# Mutational analysis of a minibinder against a Zavarzinia DUF3297 protein

The target is a DUF3297 domain-containing protein from Zavarzinia, and the sequence used may represent a single domain of it.

Target sequence: MSDSLPDRLSTNPKSPYYDEELLKRGIGIRFKGVEKTNVDEYCISEGWIRVAAGNARDRFGNPLTILLKGPVEPFLRDSQEG

Starting minibinder, 91 residues: DNGDIAYIINFAIALENLDPDDMESYEISKEQRREFIDALRELSRSMKSRKIRRIASRAIRKLRGGEATAKTLIADLTELIAEIAKANLQQ

Predicted starting complex, target first:
């Protein structure tokens, strides 16, 4: 019955916080009470998200992300019954 | 060089596309701060413009001093990009 989401979750397959099966269920993120899209990673206990900056890359060829600090509330989309 | 200029432009665009509330939540990571300072230093060396060097130094000081916000970075980067464009047009 418990739908606990992890404290930290990443969409990067090389991250130790990657969880393919959980990501397949569809994860929504509320940040400071507003649902955000293009979230690459979140951490509840540290209070941040990383959002993708379109298709831009950093100097190492990784996706350019922007770190936003604030309260994070992830949720499973498939737990909503119509 | 052109890679550093493109990175600076893309970073400025990313910050400008943030909602106002998200701009207040922005915090540069230690890795991005170092990467950005390095890019500004390389730009300052390659361009030889006194004005470009002054703008880059101002942005670096804010980044090192922990005073860099989204708004201050956008302002400094916008001014820097305009000066780079002017320098390129005068060649």
């Amino acid at each position: 019955m418990s739908d606990s989401l992890p404290d930290r979750l990443s969409t990067n397959p090389k991250s130790p916080y990657y969880d393919e099966e959980l990501l397949k269920r569809g994860i929504g993120i509320r940040f400071k009470g507003v649902e955000k899209t293009n979230v690459d990673e979140y951490c509840i206990s540290e209070g941040w998200i990383r959002v993708a900056a379109g298709n831009a890359r950093d100097r190492f060829g990784n996706p350019l992300t922007i770190l936003l600090k604030g309260p994070v509330e992830p949720f499973l989309r498939d737990s909503q019954e119509g | 060089d052109n890679g550093d200029i493109a990175y600076i432009i893309n970073f400025a665009i990313a910050l400008e596309n943030l909602d106002p509330d998200d701009m207040e939540s922005y915090e540069i990571s230690k890795e991005q701060r170092r990467e950005f300072i390095d890019a500004l230093r390389e730009l300052s060396r390659s361009m030889k413009s006194r004005k470009i060097r002054r703008i880059a130094s101002r942005a670096i000081r804010k980044l090192r001093g922990g005073e860099a916000t989204a708004k201050t970075l956008i302002a400094d980067l916008t001014e820097l990009i305009a000066e780079i464009a002017k320098a390129n047009l005068q060649q």

The site on the target includes a strand running from Thr65 to Lys69, with hydrophobic side chains at Ile66, Leu67 and Leu68. Phe31, Lys32 and Lys36 extend this surface, and a loop presents Ala56, Asp58, Arg59, Phe60 and Leu64. All structures here are models of the complex, and all binding outcomes are predictions drawn from them, not measurements. Every mutation is in the binder, and each variant is built on the best design so far.

## Contacts across the target's strand and loop

Asp22→Tyr + Glu27→Tyr replaces two acidic residues. Asp22, in helix 2, forms a salt bridge with target Lys36 and rests against target Leu68. Glu27, in a loop, pairs its backbone with that of target Leu67 and touches target Lys69. The mutations leave the predicted hold on the target looser than that of the starting design, and they are dropped. The backbone pairing survives and both rings find contacts, but the salt bridge is gone, and binder Phe11 and Leu18 lose touch with target Ile66. The added bulk probably does not repay these losses.

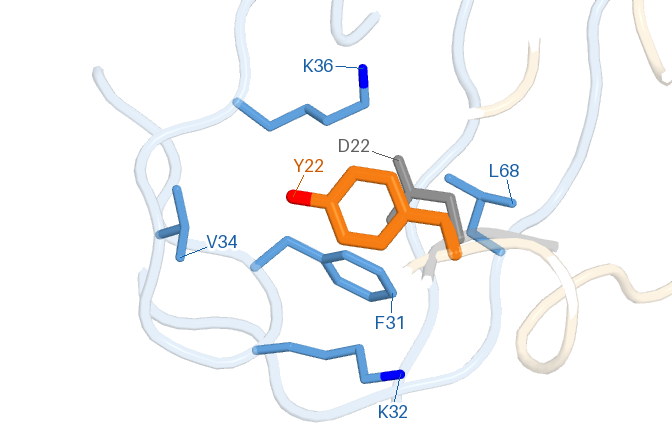
Asp22→Tyr, with the old side chain in gray, the new one in orange, and target Phe31, Lys32, Val34, Lys36 and Leu68 in blue. Each close-up shows one of several predicted models, with close polar atoms joined by dashes; the description keeps to bonds found in a majority of the models.

Tyr26→Phe + Glu35→Gln + Ala39→Ser alters a loop residue lying on target Ile66 and two positions in helix 3. Glu35 touches target Phe60 and sits near the similarly charged target Asp58, while Ala39 touches target Arg59. The combination seems to enhance predicted affinity and is carried forward. Phe26 keeps the Ile66 contact, Gln35 hydrogen-bonds to target Asp58, Ser39 hydrogen-bonds to target Arg59, and binder Asp22 gains a salt bridge with target Lys32. Trading charge repulsion for a hydrogen bond is a plausible benefit, although no mutation can be credited separately.

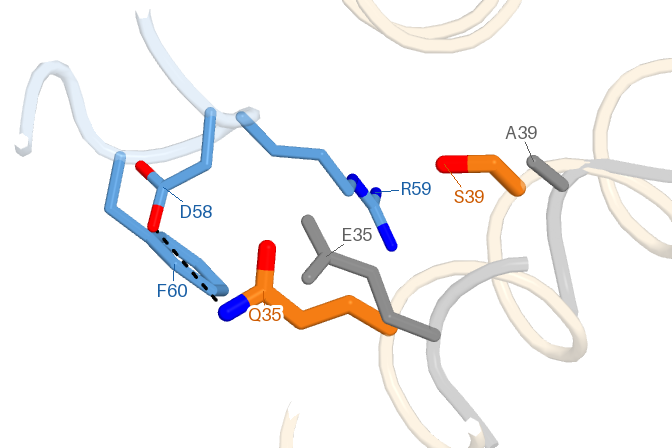
Glu35→Gln + Ala39→Ser beside target Asp58, Arg59 and Phe60.

Asp4→Glu + Tyr7→Lys + Phe26→Lys changes the ring on target Ile66 and two residues of helix 1. Asp4 forms a salt bridge with target Arg59, and Tyr7 lies against target Asp58 and Arg59. With these mutations in place, the binder is predicted to fall far short of the best design so far. The model finds no reliable placement for it, so new contacts cannot be assigned. Losing two rings, while putting positive charges beside an arginine and a hydrophobic patch, may be responsible.

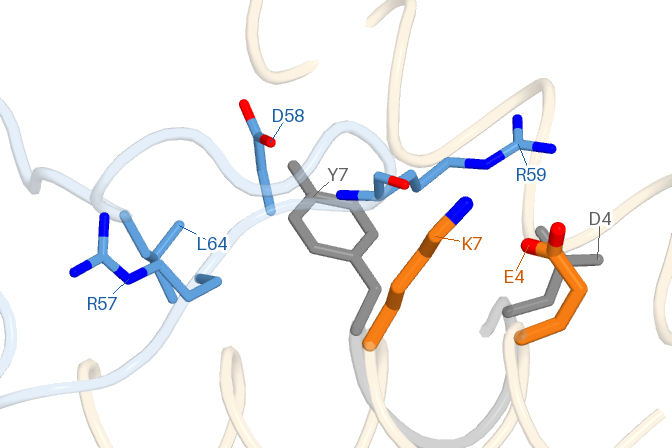
Asp4→Glu + Tyr7→Lys, overlaid on the earlier design's pose, with target Arg57, Asp58, Arg59 and Leu64.

Leu18→Met changes a loop residue that rests on target Ile66 and Leu68. Predicted affinity is about level with that of the best design so far, and leucine stays. Methionine only grazes the same pair, which suggests that looser packing is tolerated here when the side chain remains hydrophobic.

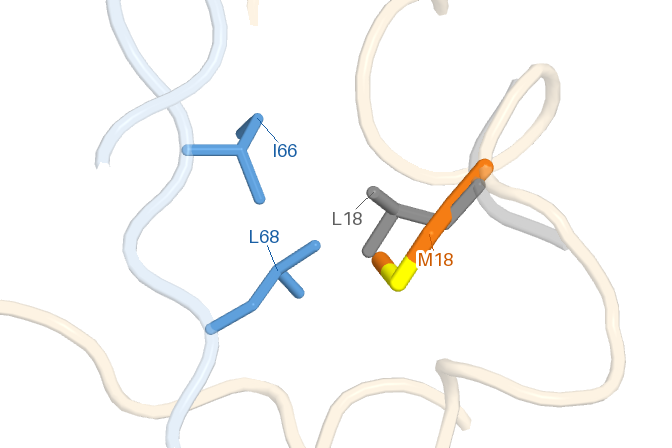
Leu18→Met beside target Ile66 and Leu68.

Ser25→Met + Gln32→Ile replaces two polar residues. Ser25, in helix 2, nestles against target Phe31 and Leu68 and hydrogen-bonds to target Lys32 and the backbone of target Lys69. Gln32, in helix 3, bonds to the backbone of target Thr65. The pair leaves the predicted hold far looser than that of the best design so far, and no dependable binding arrangement emerges. Neither new side chain can reproduce the old hydrogen bonds, a likely cause, and methionine may also be too large.

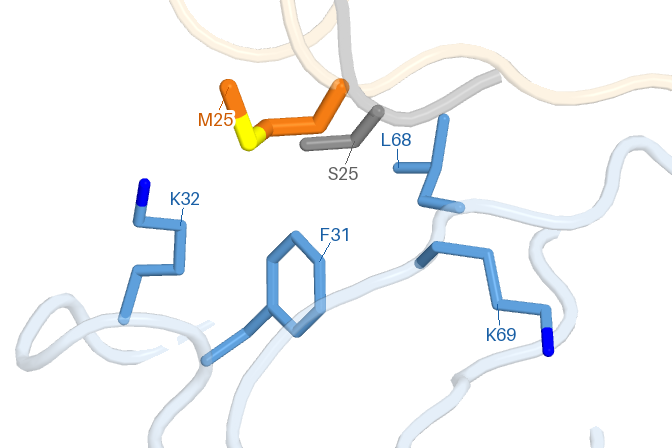
Ser25→Met with target Phe31, Lys32, Leu68 and Lys69.

Phe11→Gln removes a helix 1 ring that contacts target Leu64 and Ile66. It seems to diminish predicted affinity and is not kept. Glutamine reaches only Leu64, and its amide is presumably a poor cover for this hydrophobic surface.

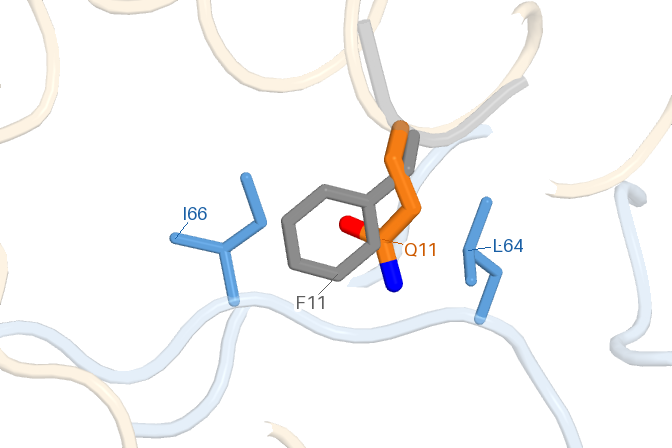
Phe11→Gln beside target Leu64 and Ile66.

## The rim of the interface and beyond

Asp4→Ala removes the helix 1 carboxylate paired with target Arg59. With alanine in place, the modelled binder appears to outbind the best design so far, and the mutation is retained. Ala4 hardly reaches the arginine, which now forms a salt bridge with binder Glu42 in helix 3. That may be the more favorable pairing, so breaking a salt bridge need not be costly when another partner is available.

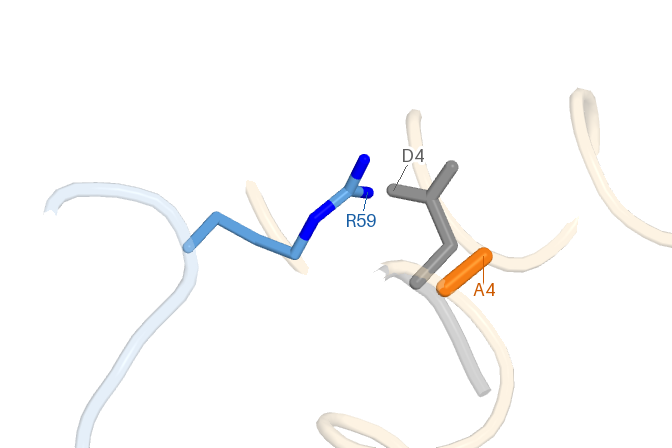
Asp4→Ala beside target Arg59.

Gly3→Tyr puts a large ring at a helix 1 position that only brushes target Arg59. The variant shows a loss of predicted affinity and is set aside. Tyrosine also makes little contact with the arginine, while binder Tyr7 gains a contact with target Leu64. These contacts do not explain the loss.

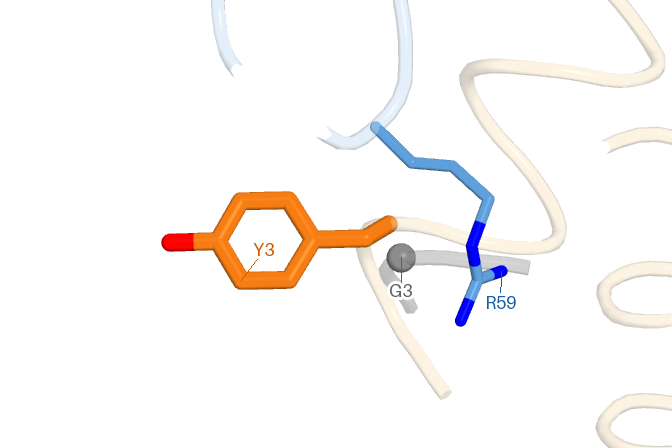
Gly3→Tyr beside target Arg59.

Arg64→Lys alters a residue in binder helix 4 that has no lasting contact with the target. It leaves the predicted hold about as it was, and arginine stays. Lysine likewise makes no stable contact and carries the same charge, which probably accounts for the result.

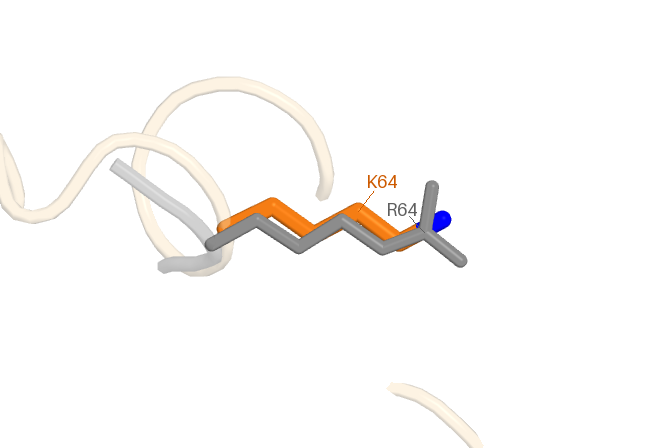
Binder Arg64→Lys, with no target residue near enough to be drawn.

Glu27→Asp shortens the loop residue that pairs with the backbone of target Leu67 and touches target Lys69. It seems to leave predicted affinity intact and is not adopted. Aspartate keeps both contacts and adds a salt bridge with Lys69. That bridge may be worth little, because charged groups give up favorable contact with water in order to pair.

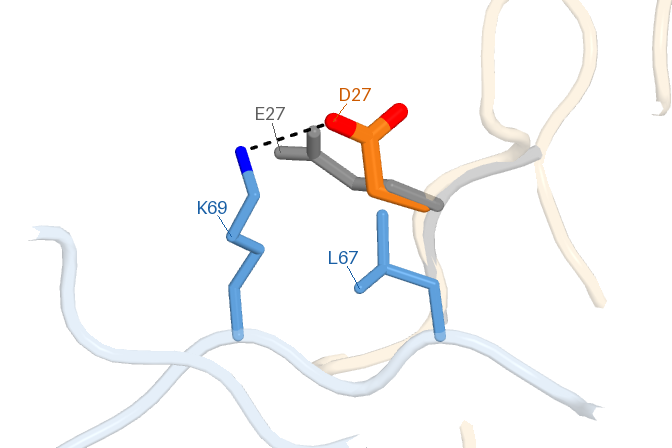
Glu27→Asp beside target Leu67 and Lys69.

## Helix 3 and the neighboring contacts

Leu18→Asn + Gln32→Gly removes the side chains that cover target Ile66 and Leu68 and bond to the backbone of target Thr65. With both mutations in place, the binder is predicted to underperform the best design so far by a wide margin. Asn18 hydrogen-bonds to target Lys36 and still touches target Leu68, but the Thr65 bond is gone and the binder shifts. Despite some new contacts at its Asn17 and Asp22, its Tyr7 leaves target Asp58 and Arg59, and its Ala14 leaves target Ile66. One or both original residues probably help to position the binder.

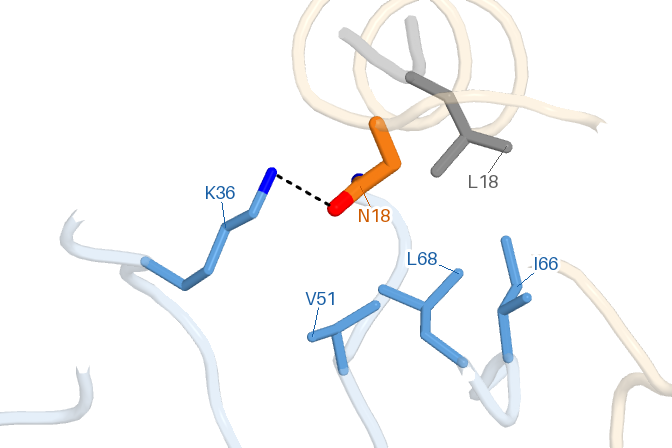
Leu18→Asn with target Lys36, Val51, Ile66 and Leu68.

Gln35→Tyr replaces a residue that now lies against target Asp58, Arg59 and Phe60, hydrogen-bonding to Asp58 and the Arg59 backbone. The result is a large loss of predicted affinity, so glutamine stays. Tyrosine keeps only the contacts with target Arg59, while binder Tyr7 loses that arginine and gains target Leu64. The rigid ring apparently fits this loop much less well than a flexible, neutral amide.

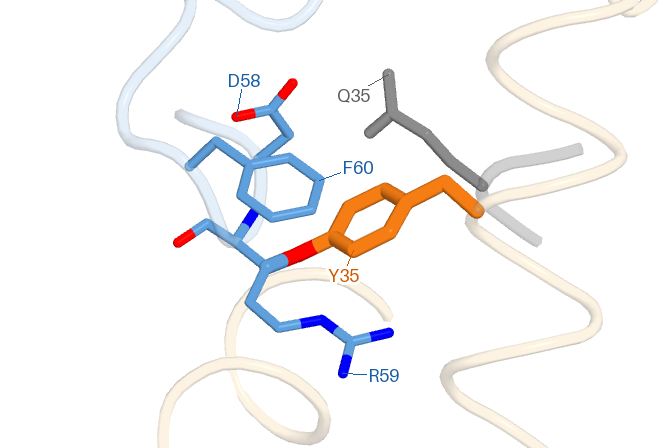
Gln35→Tyr beside target Asp58, Arg59 and Phe60.

Glu42→Ser removes the acid that took over the salt bridge with target Arg59. It leaves the predicted hold looser and is discarded. Serine makes no persistent target contact, supporting the inference that this bridge contributes.

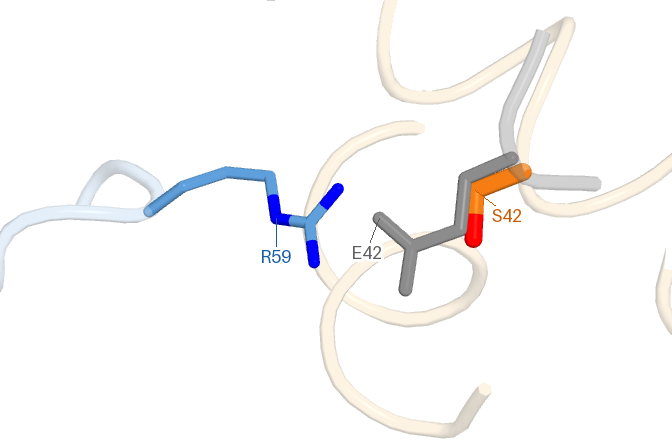
Glu42→Ser beside target Arg59.

Tyr7→Gly + Glu31→Lys removes the ring lying on target Asp58 and Arg59 and reverses the charge of a helix 3 residue that skims target Phe60. The pair seems to diminish predicted affinity and is not kept. Gly7 scarcely meets the arginine, and Lys31 has no regular partner. Binder Asn10 gains a bond to the backbone of target Arg57, but binder Gln35 loses its hydrogen bonds to the loop. The ring may help to organize these contacts, though the charge reversal could also matter.

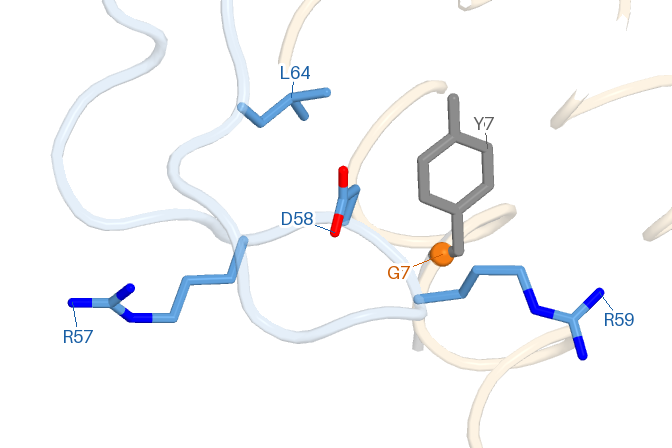
Tyr7→Gly with target Arg57, Asp58, Arg59 and Leu64.

Asp1→Leu + Phe26→Tyr + Glu42→Arg changes a terminal residue that grazes target Arg59, the ring on target Ile66, and the salt-bridge partner of target Arg59. With these in place, the modelled binder appears to lag far behind the best design so far. Leu1 makes no stable contact, and Tyr26 still rests on the isoleucine. Arg42 brings a positive charge close to target Arg59, which loses its packing with binder Gln35 and its hydrogen bond with binder Ser39. Repulsion is the likeliest cause, although this variant does not isolate it.

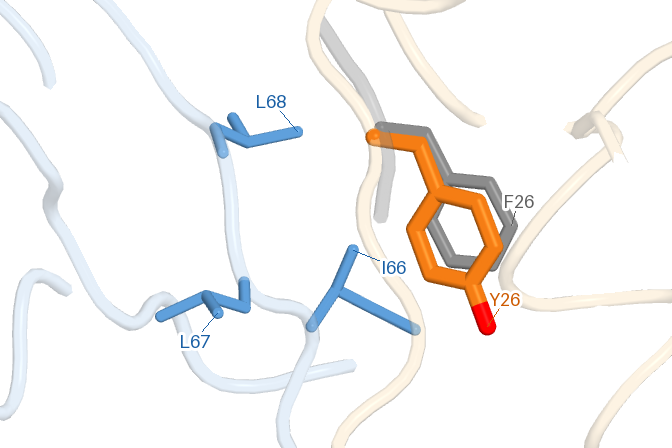
Phe26→Tyr beside target Ile66, Leu67 and Leu68.

Phe36→Leu changes a helix 3 residue with no sustained target contact. The variant shows a gain in predicted affinity and is carried forward. Leucine does not engage the target either, so the contacts offer no explanation. Altered packing within the binder is one possibility.

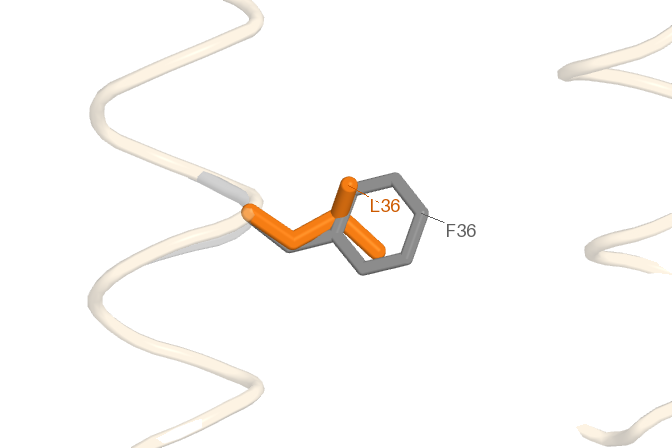
Binder Phe36→Leu, with no target residue near enough to be drawn.

Ser25→Asn + Ser29→Thr changes the serine that sits on target Phe31 and Leu68 and bonds to target Lys32 and Lys69, along with a loop serine that has no consistent target contact. The pair leaves the predicted hold tighter than that of the best design so far and is retained. Asn25 preserves the hydrogen bonds and adds packing against target Lys32, while Thr29 reaches target Leu67. Modest enlargement without loss of polarity probably improves the fit at one or both positions.

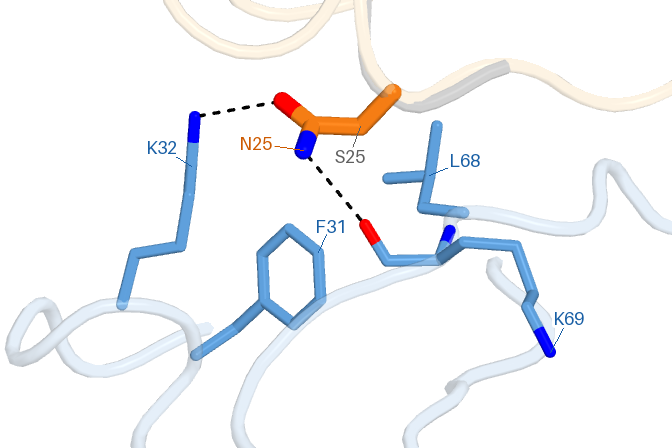
Ser25→Asn with target Phe31, Lys32, Leu68 and Lys69.

## The interface as a whole

The best design overall carries Asp4→Ala + Ser25→Asn + Tyr26→Phe + Ser29→Thr + Glu35→Gln + Phe36→Leu + Ala39→Ser. It is predicted to bind far better than the starting design, and its interface is modelled with confidence.

Final sequence: DNGAIAYIINFAIALENLDPDDMENFEITKEQRRQLIDSLRELSRSMKSRKIRRIASRAIRKLRGGEATAKTLIADLTELIAEIAKANLQQ

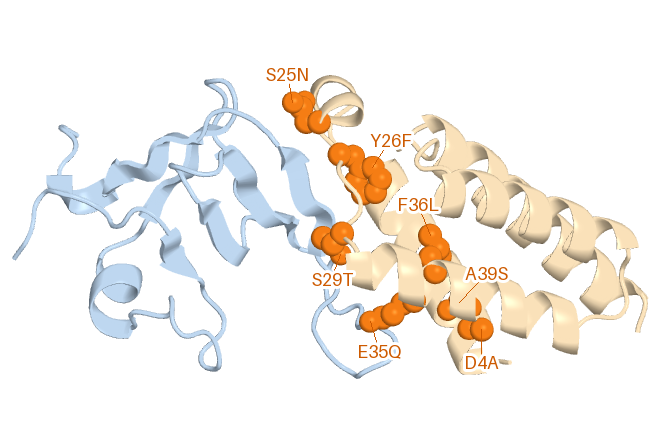
The final complex, with the target in pale blue, the binder in pale orange, and side chains that differ from the start as orange spheres.

The predictions favor hydrophobic cover over target Leu64, Ile66 and Leu68, supplied by binder Phe11, Ala14, Leu15, Leu18 and Phe26. Along the target strand, they favor a compact polar residue at binder position 25, backbone pairing at 27, and a hydrogen-bonding glutamine at 32, although the evidence for 25 and 32 comes only from combined mutations. Binder Asp19 and Asp22 complement the nearby target lysines.

At the target's Asp58–Phe60 loop, the favored binder offers a ring at position 7, a neutral amide at 35, a small hydroxyl at 39 and an acid at 42. Alanine is preferred to aspartate at 4, and leucine to phenylalanine at 36. The predictions argue against like charges beside target Asp58 or Arg59, tyrosine at binder position 3 or 35, polar replacements over the hydrophobic patch, and removal of the side chains that bond to the target's backbone.